A tryptophan set among hydrophobic strand residues is the landmark of this site on the SUN domain of SUN domain-containing protein 3 from Macaca fascicularis. The binder is a nanobody. All structures here are predicted, and the binding outcomes are computed from them rather than measured.

Target: GASIIEAGTSESYKNNKAKLYWHGISFLNHEMPPDIILQPDVYPGNCWAFPGSQGHTLIKLATKIIPTAVTMEHISEKVSPSGNISSAPKEFSVYGITKKCEGEEIFLGQFIYNKTGTTVQTFELQHAVSEYLLCVKLNIFSNWGHPKYTCLYRFRVHGTPG

Starting nanobody: DVQLVESGGGLVQPGGSLRLSCAASGFTANIIITGWFRQAPGKEREFIGAIAVLSGKTYYAVSEKGRFTISRDNSKNTLYLQMNSLRPEDTAVYYCAALVLLDDYYDYDNVKDYWGQGTLVTVSS

Here is the predicted structure of the unmutated complex.
Amino acid sequence: GASIIEAGTSESYKNNKAKLYWHGISFLNHEMPPDIILQPDVYPGNCWAFPGSQGHTLIKLATKIIPTAVTMEHISEKVSPSGNISSAPKEFSVYGITKKCEGEEIFLGQFIYNKTGTTVQTFELQHAVSEYLLCVKLNIFSNWGHPKYTCLYRFRVHGTPG
Amino acid sequence: DVQLVESGGGLVQPGGSLRLSCAASGFTANIIITGWFRQAPGKEREFIGAIAVLSGKTYYAVSEKGRFTISRDNSKNTLYLQMNSLRPEDTAVYYCAALVLLDDYYDYDNVKDYWGQGTLVTVSS
């Protein structure tokens, strides 16, 4: 299936603790890698976080496609442990990458994930491309107010396979 | 909030076995560590063992000597304690506890402990 290209992806948010202590027992910290955004499991807490409100990830698709739409999914406030979705992405853009993920970036669209809308939001791309693309870059520019990080649950790229 | 309810306690003969259950409800997806403690009459509460939910890794108190096994059914949000070769000194109230993340991501500054009400295990001939 699809995969994350680490070299084109923001570092994950890390609480600087190597171990978690609970009643005197130490546990190793668990990280949520960026690959999680490509999986269907959308459970509270099961998201990839990057520090601050700005981040990016480079996604290698399962097959070359002419992209037509993207879907951004988050959890609802009703199931959020904090009672809000301030860590949700807000403004984001999508680029296609030419020449086997090493070429020029092609702007495909810029969107807003609406915190008051449905949890699953699909956006038709604003620019048509005539070539099949293997990589897509997702850029996040803001979140809905969380001061420490932004957390992504699931991101999908739709299109016509070659 | 998370609610934890223990069951399976009771009276058992020495050498016997019991399986305790702890059913979790509420915001259970944010449980990051869950485990068992016990408190015998007149003694301090002591750690038995725990499981880190995402990795599945288990941790046991040194004193357990292999008689107790912790497991979790993630689909039912239920933690188990299998106790074998029970002895009178195992008589105690057994508590389930969980460490819950109170944010959208693993920010360890925003965690809270939740405790069950306990289930009594009496080992007596």
């Amino acid at each position: 299936g699809a995969s994350i290209i680490e070299a084109g992806t923001s570092e994950s948010y890390k609480n600087n603790k190597a171990k978690l202590y609970w009643h005197g027992i130490s546990f190793l910290n668990h990280e949520m890698p960026p690959d999680i955004i490509l999986q269907p499991d959308v459970y509270p807490g099961n998201c990839w976080a990057f520090p601050g409100s700005q981040g990016h990830t480079l996604i290698k698709l399962a097959t070359k496609i002419i992209p037509t739409a993207v879907t951004m999914e988050h959890i609802s406030e009703k199931v959020s442990p904090s009672g809000n979705i301030s860590s949700a992405p807000k403004e984001f853009s999508v680029y296609g990458i030419t020449k086997k993920c090493e070429g020029e970036e092609i702007f495909l669209g810029q969107f807003i994930y609406n915190k008051t809308g449905t949890t699953v939001q699909t956006f038709e791309l604003q620019h048509a491309v005539s070539e099949y693309l293997l990589c897509v870059k997702l850029n996040i520019f803001s979140n809905w107010g969380h001061p420490k990080y932004t957390c992504l649950y699931r991101f999908r790229v739709h299109g016509t396979p070659g | 909030d998370v609610q934890l309810v223990e069951s399976g306690g009771g009276l058992v003969q020495p050498g016997g076995s019991l399986r305790l259950s702890c059913a979790a409800s509420g915001f259970t997806a944010n449980i990051i560590i869950t485990g068992w403690f016990r408190q015998a009459p007149g003694k301090e509460r002591e750690f038995i063992g725990a499981i880190a939910v995402l990795s599945g890794k288990t941790y046991y108190a040194v004193s357990e000597k292999g008689r107790f096994t912790i497991s979790r059914d993630n689909s039912k949000n239920t933690l188990y304690l299998q106790m074998n070769s029970l002895r009178p000194e195992d008589t105690a109230v057994y508590y389930c506890a969980a460490l819950v993340l109170l944010d959208d991501y693993y920010d360890y500054d925003n965690v809270k402990d939740y405790w069950g009400q306990g289930t009594l295990v009496t080992v007596s001939s």

Numbering runs sequentially along each chain, with no antibody scheme. At the start, that tryptophan, target W22, meets binder I33 from CDR1, F37 from the framework, and A97, L99 and D113 from CDR3. The middle of CDR3 reaches a second patch, around target Y149.

## Design 1: A52L/V111L

Once A52L/V111L is introduced, the predicted interaction strengthens greatly. Neither original residue has a steady contact. L52 in CDR2 now rests against target F27, while L111 in CDR3 grazes target L20 and F27. The longer side chains probably reach this hydrophobic surface better, though their shares cannot be separated. This becomes the working design.

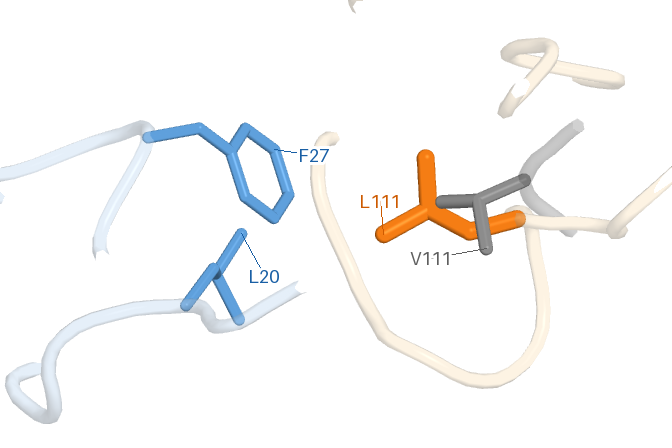
V111L beside target L20 and F27, with the old side chain gray, the new one orange and target residues blue. Throughout, dashed lines are the polar contacts of just the one model drawn; the text follows the consensus of the predictions, so the two can differ.

## Design 2: L99G

L99G is predicted to leave the nanobody far less able to bind. L99 in CDR3 lies against target W22 and F27, and with glycine no reliable pose emerges. The leucine likely anchors the loop across both rings, and it stays.

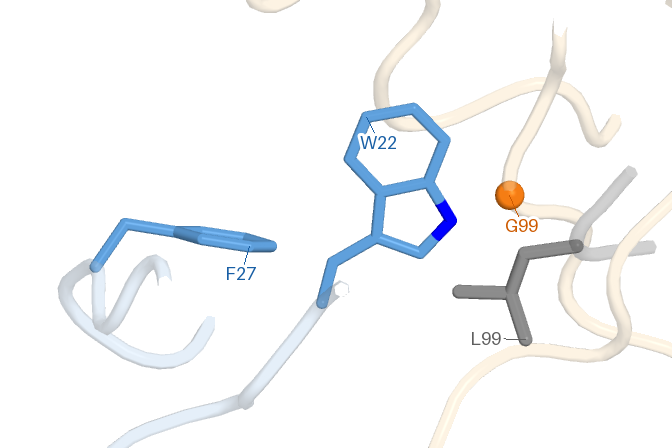
L99G beside target W22 and F27.

## Design 3: L99W/D103N

The L99W/D103N variant is expected to lose much of its affinity. W99 adds target L20 and Y21 to the leucine's contacts, but N103 gives up the aspartate's hydrogen bonds to target H146 and Y149, and the nanobody shifts. Either the bulk or the lost bonds could be responsible, and neither mutation is kept.

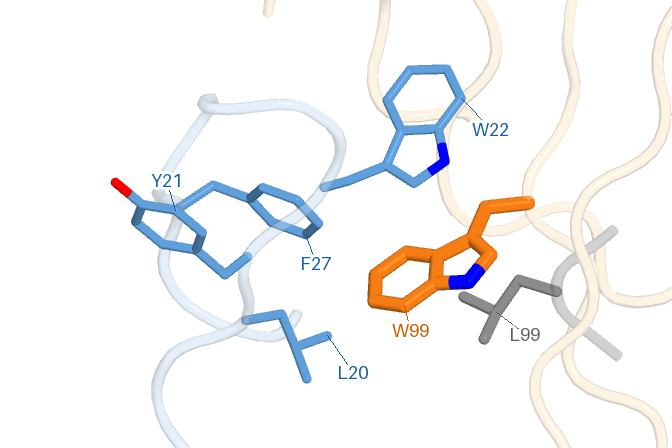
L99W with target L20, Y21, W22 and F27.

## Design 4: Y106F/L111A

For Y106F/L111A, the computed verdict is a large loss. Y106 in CDR3 lies against target L28, M32 and G45, whereas F106, in an altered pose, meets target L20. A111 loses the leucine's light contacts. The missing hydroxyl and the shorter side chain are both suspects, and the pair is dropped.

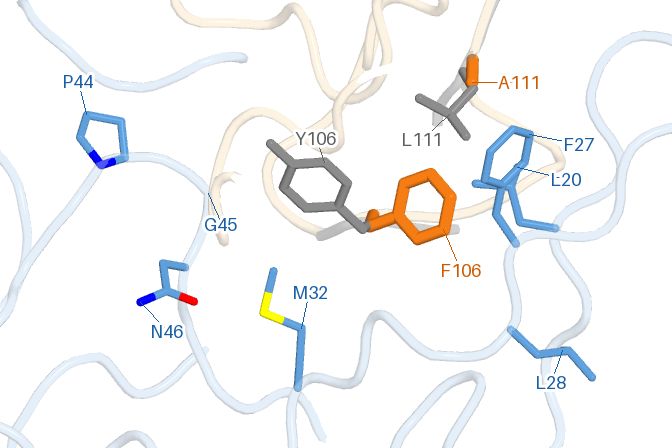
Y106F/L111A among target L20, F27, L28, M32 and G45.

## Design 5: G35M/D104Y

It would seem that G35M/D104Y leaves predicted affinity far lower. G35 in CDR1 only brushes target W22, while D104 in CDR3 hydrogen-bonds to target S87 and Y149 and, through its backbone, to target G45 and Y153. The variant has no dependable pose, so crowding and broken bonds are only guesses. It is set aside.

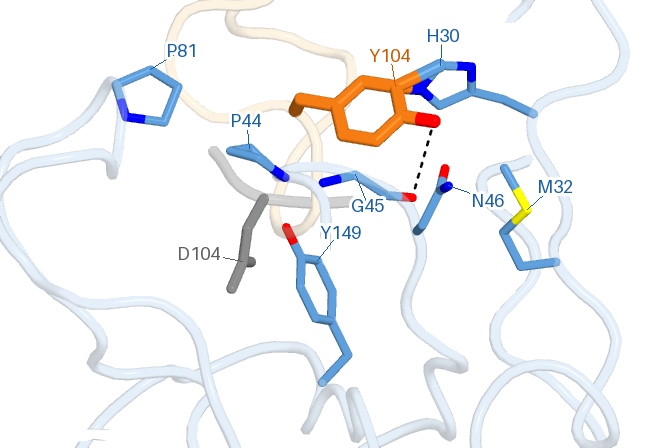
D104Y near target M32, G45, P81 and Y149.

## Design 6: Y105G

With Y105G in place, the modelled interaction weakens sharply. The CDR3 tyrosine nestles among target Y13, M32, C47, A49 and Y149. Glycine merely skims target G45 and the binder moves, which suggests that the ring seats the loop in this pocket. The working design stands.

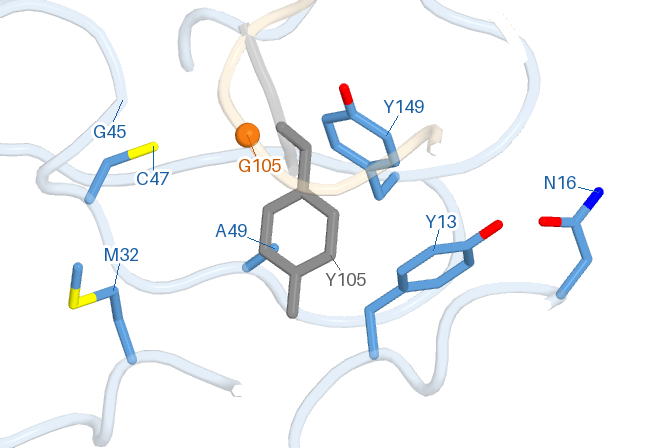
Y105G among target Y13, M32, G45, C47, A49 and Y149.

## Design 7: G35V

G35V is predicted to make the nanobody less able to bind. Valine makes fuller contact with target W22 than glycine does, but binder I33 and F37 both lose that ring. The added bulk seems to displace existing packing, so glycine stays.

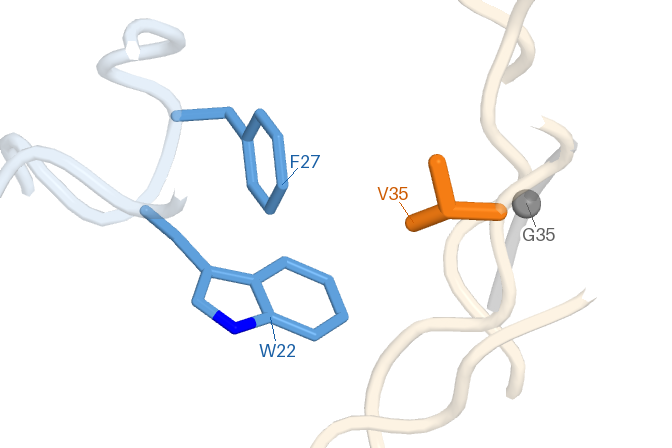
G35V near target W22 and F27, with the old binder laid onto the new pose.

## Design 8: D104Y/Y106F

D104Y/Y106F is expected to cost a great deal of affinity. Y104 trades the aspartate's hydrogen bonds for one to the backbone of target M32, and lies against target M32, C47, A49 and C151. F106 moves to target L20, F27 and N29. Y104 may be intruding on the pocket of binder Y105, but the two mutations cannot be judged apart, and both are dropped.

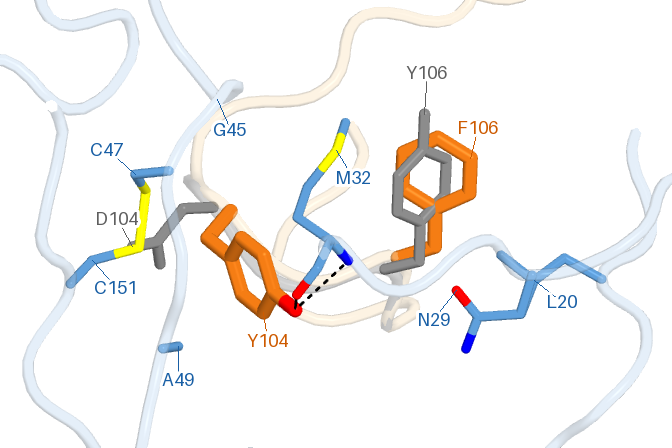
D104Y/Y106F near target L20, N29, M32, C47, A49 and C151, with the old binder laid onto the new pose.

## Design 9: I33G/D107Y

The computed verdict on I33G/D107Y is a heavy loss. I33 packs against target W22 and I25, whereas glycine hardly reaches the tryptophan. In CDR3, Y107 replaces a salt bridge to target K14 with packing against target Y13 and K14. Lost hydrophobic cover is a plausible cause, though this pair alone cannot show it. Neither is kept.

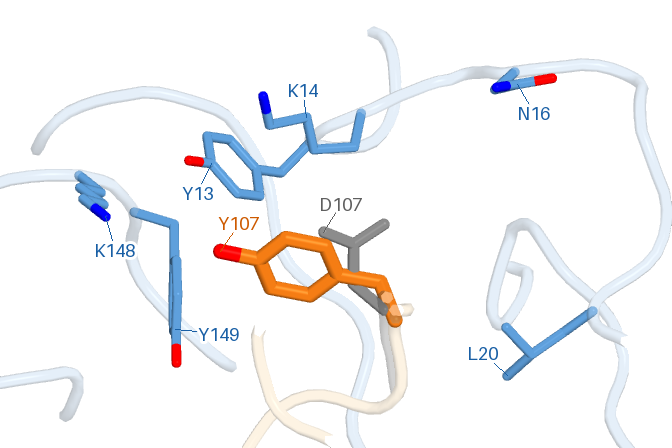
D107Y near target Y13, K14, K148 and Y149.

## Design 10: Y59L

Y59L appears to leave predicted affinity about where it was. The CDR2 tyrosine leans on target I25, which leucine only just reaches. A full ring contact here seems dispensable, but with nothing gained the working design keeps Y59.

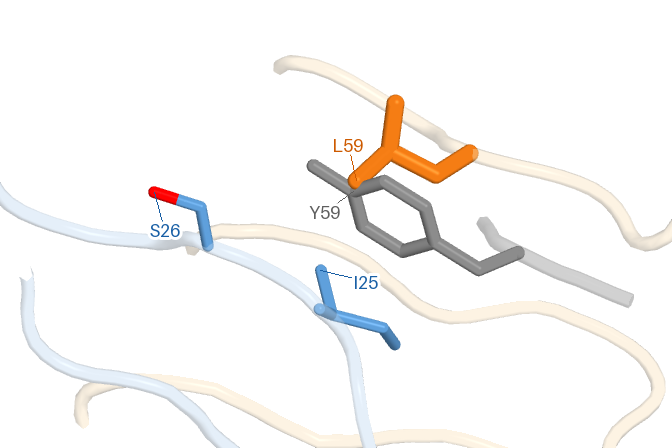
Y59L beside target I25 and S26.

## Design 11: D107Y/Y108E

Once D107Y/Y108E is introduced, the predicted interaction persists essentially unaltered. Y107 again swaps the salt bridge for packing against target Y13 and K14. Y108 touches target L20 and hydrogen-bonds to the backbone of target Y21, while E108 finds no steady partner. The effects may be small or may cancel, and the pair is not carried forward.

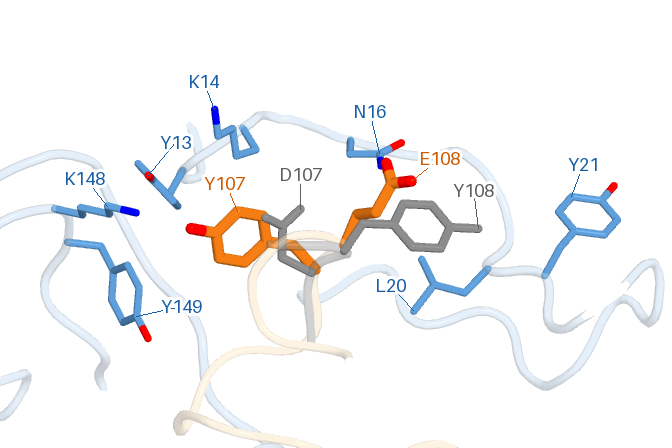
D107Y/Y108E with target Y13, K14, L20 and Y21.

## Design 12: D107Y

D107Y alone is predicted to leave the nanobody about as able to bind. Packing against target Y13 and K14 apparently serves as well as the salt bridge, so D107 stays. This points to I33G as the likelier source of the loss in design 9.

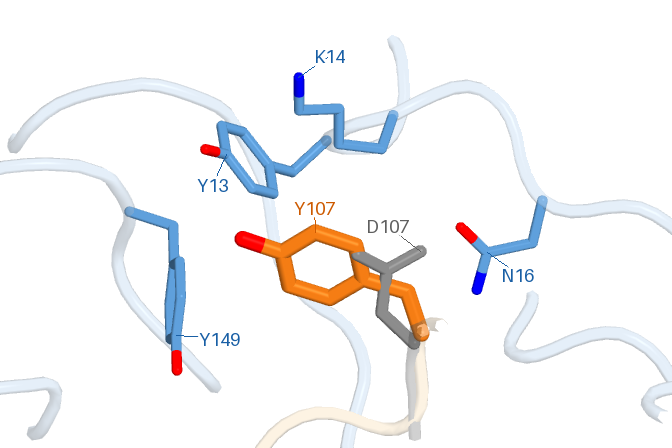
D107Y with target Y13, K14, N16 and Y149.

## Design 13: G35Y

The G35Y variant is expected to lose affinity. Tyrosine presses against target W22, which glycine only brushes, and binder F37 loses target W22 and H23. As with valine, a side chain here seems to take room the tryptophan needs to settle against the framework. Glycine is retained.

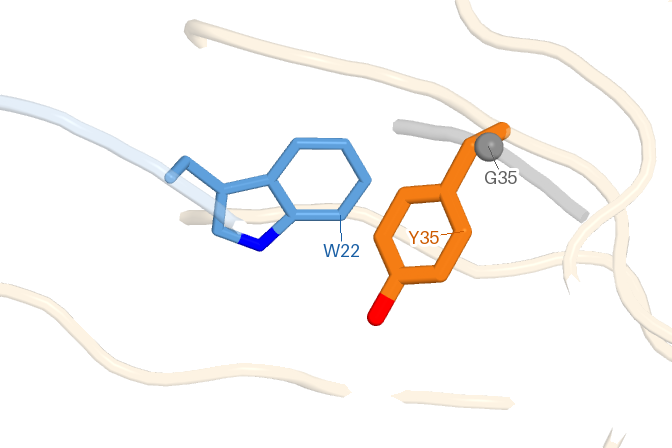
G35Y beside target W22.

## Design 14: L54R

For L54R, the computed verdict is a gain. L54 in CDR2 has no steady contact in the working design, whereas arginine lies against target Y43. Its long chain and flat, positive tip suit an aromatic face, which may explain the improvement. R54 joins the working design.

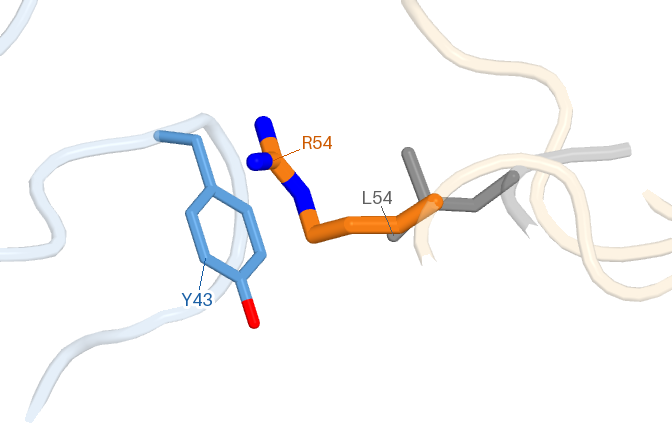
L54R beside target Y43.

## Design 15: Y108D

It would seem that Y108D leaves predicted affinity slightly lower. Aspartate loses the hydrogen bond to the backbone of target Y21 and keeps only a glancing contact with target L20. A short, charged side chain may sit poorly beside that leucine, and the mutation is not kept.

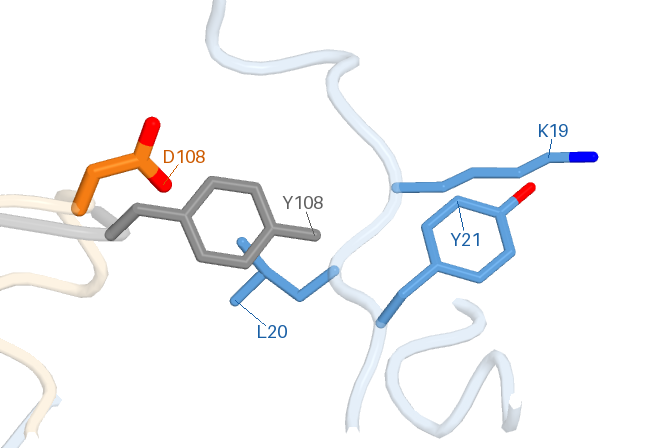
Y108D with target K19, L20 and Y21.

## Design 16: L52A/L111V

When L52A/L111V restores the two starting residues, the modelled interaction weakens. In the working design both leucines now rest on target F27. A52 has no steady contact, and V111 only grazes target L20. This supports the idea that the pair helps by reaching the phenylalanine, and both leucines stay.

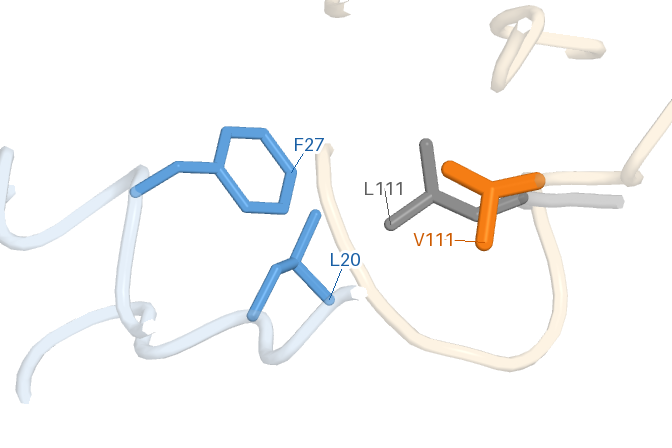
L111V beside target L20 and F27.

## Design 17: Y108E

Y108E is predicted to leave binding about as strong. Glutamate gives up the tyrosine's contacts with target L20 and Y21, so these probably contribute little. The contacts do not clearly explain why aspartate fares slightly worse. The working design keeps Y108.

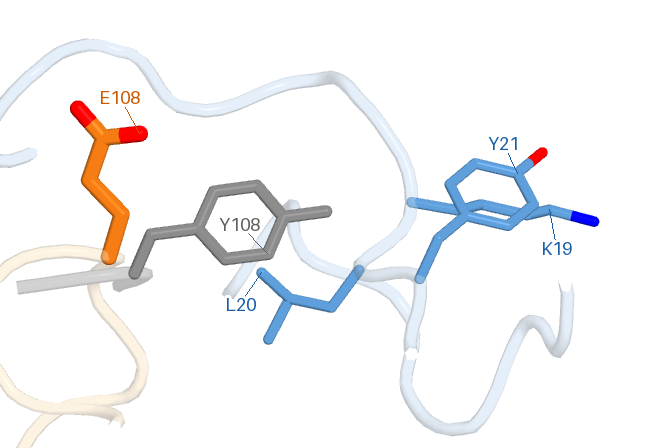
Y108E with target K19, L20 and Y21.

## Design 18: Y105F

The Y105F variant is expected to gain affinity. The ring keeps target Y13, A49 and Y149 and exchanges target M32 for K14. The hydrogen bond to the backbone of target Y13 goes, while the backbone of F105 bonds to target Y149. Taken with Y105G, this suggests a pocket that wants the ring and seats it better without the hydroxyl. F105 is carried forward.

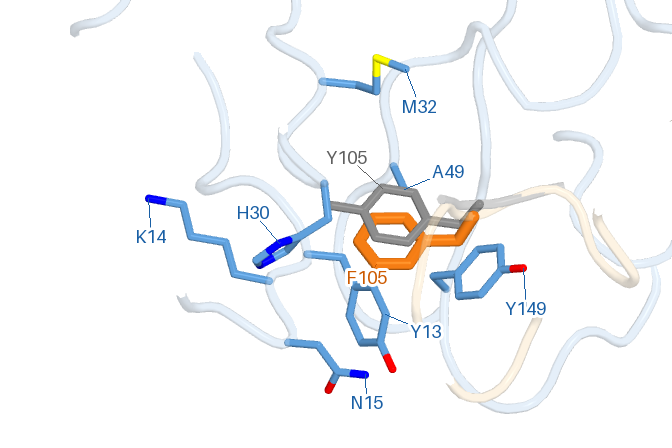
Y105F among target Y13, K14, M32, A49 and Y149.

## Design 19: Y106S

The computed verdict on Y106S is a loss. Tyrosine spans target L28, M32 and G45, whereas serine touches only target H30, bonding to it through the binder backbone. That small polar contact probably cannot replace the ring's broad packing, so Y106 stays.

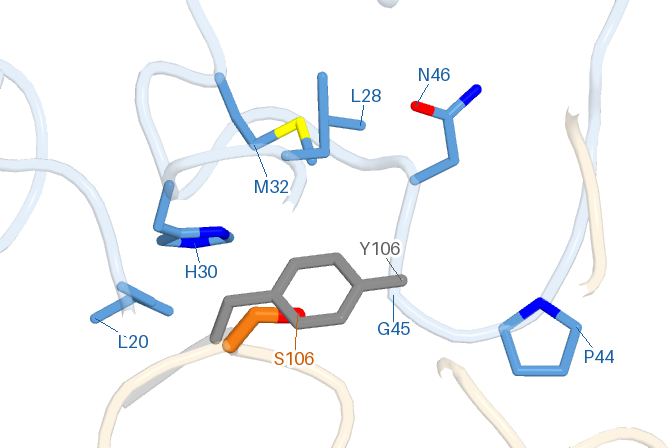
Y106S among target L28, H30, M32 and G45.

## What this target wants

The best design overall is design 18, which carries A52L/L54R/Y105F/V111L. It is predicted to bind far better than the start, with a confidently modelled interface.

Final nanobody: DVQLVESGGGLVQPGGSLRLSCAASGFTANIIITGWFRQAPGKEREFIGAILVRSGKTYYAVSEKGRFTISRDNSKNTLYLQMNSLRPEDTAVYYCAALVLLDDFYDYDNLKDYWGQGTLVTVSS

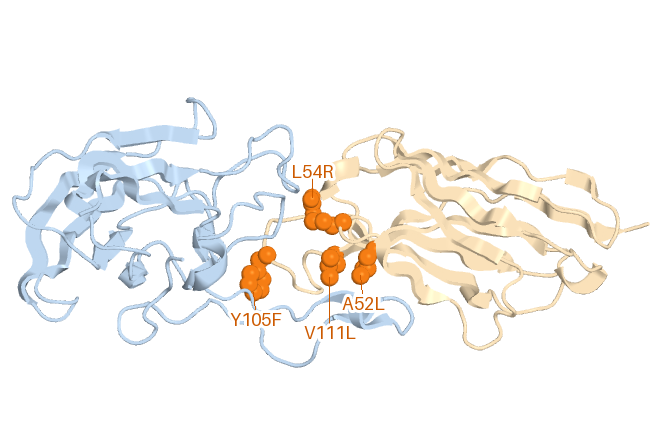
The final complex, with the target pale blue, the binder pale orange and side chains that differ from the start as orange spheres.

The predictions favor hydrophobic cover over target W22, I25 and F27, supplied by binder I33, F37 and L99 and by the leucine pair at 52 and 111. Binder position 35 does best as glycine, apparently because it leaves room for the tryptophan.

Around target Y149, they favor designs that keep binder D103 and D104 for hydrogen bonding, although neither is mutated alone. Next to these they prefer phenylalanine at 105 and the broad ring of tyrosine at 106, while arginine at 54 extends the interface to target Y43. Binder positions 59, 107 and 108 are more forgiving.

What they disfavor in the binder is stripping 99, 105, 106 and probably 33 down to small residues, adding bulk at 35, and combinations that disturb the two aspartates. A new contact seems worth little if it displaces packing that already fits.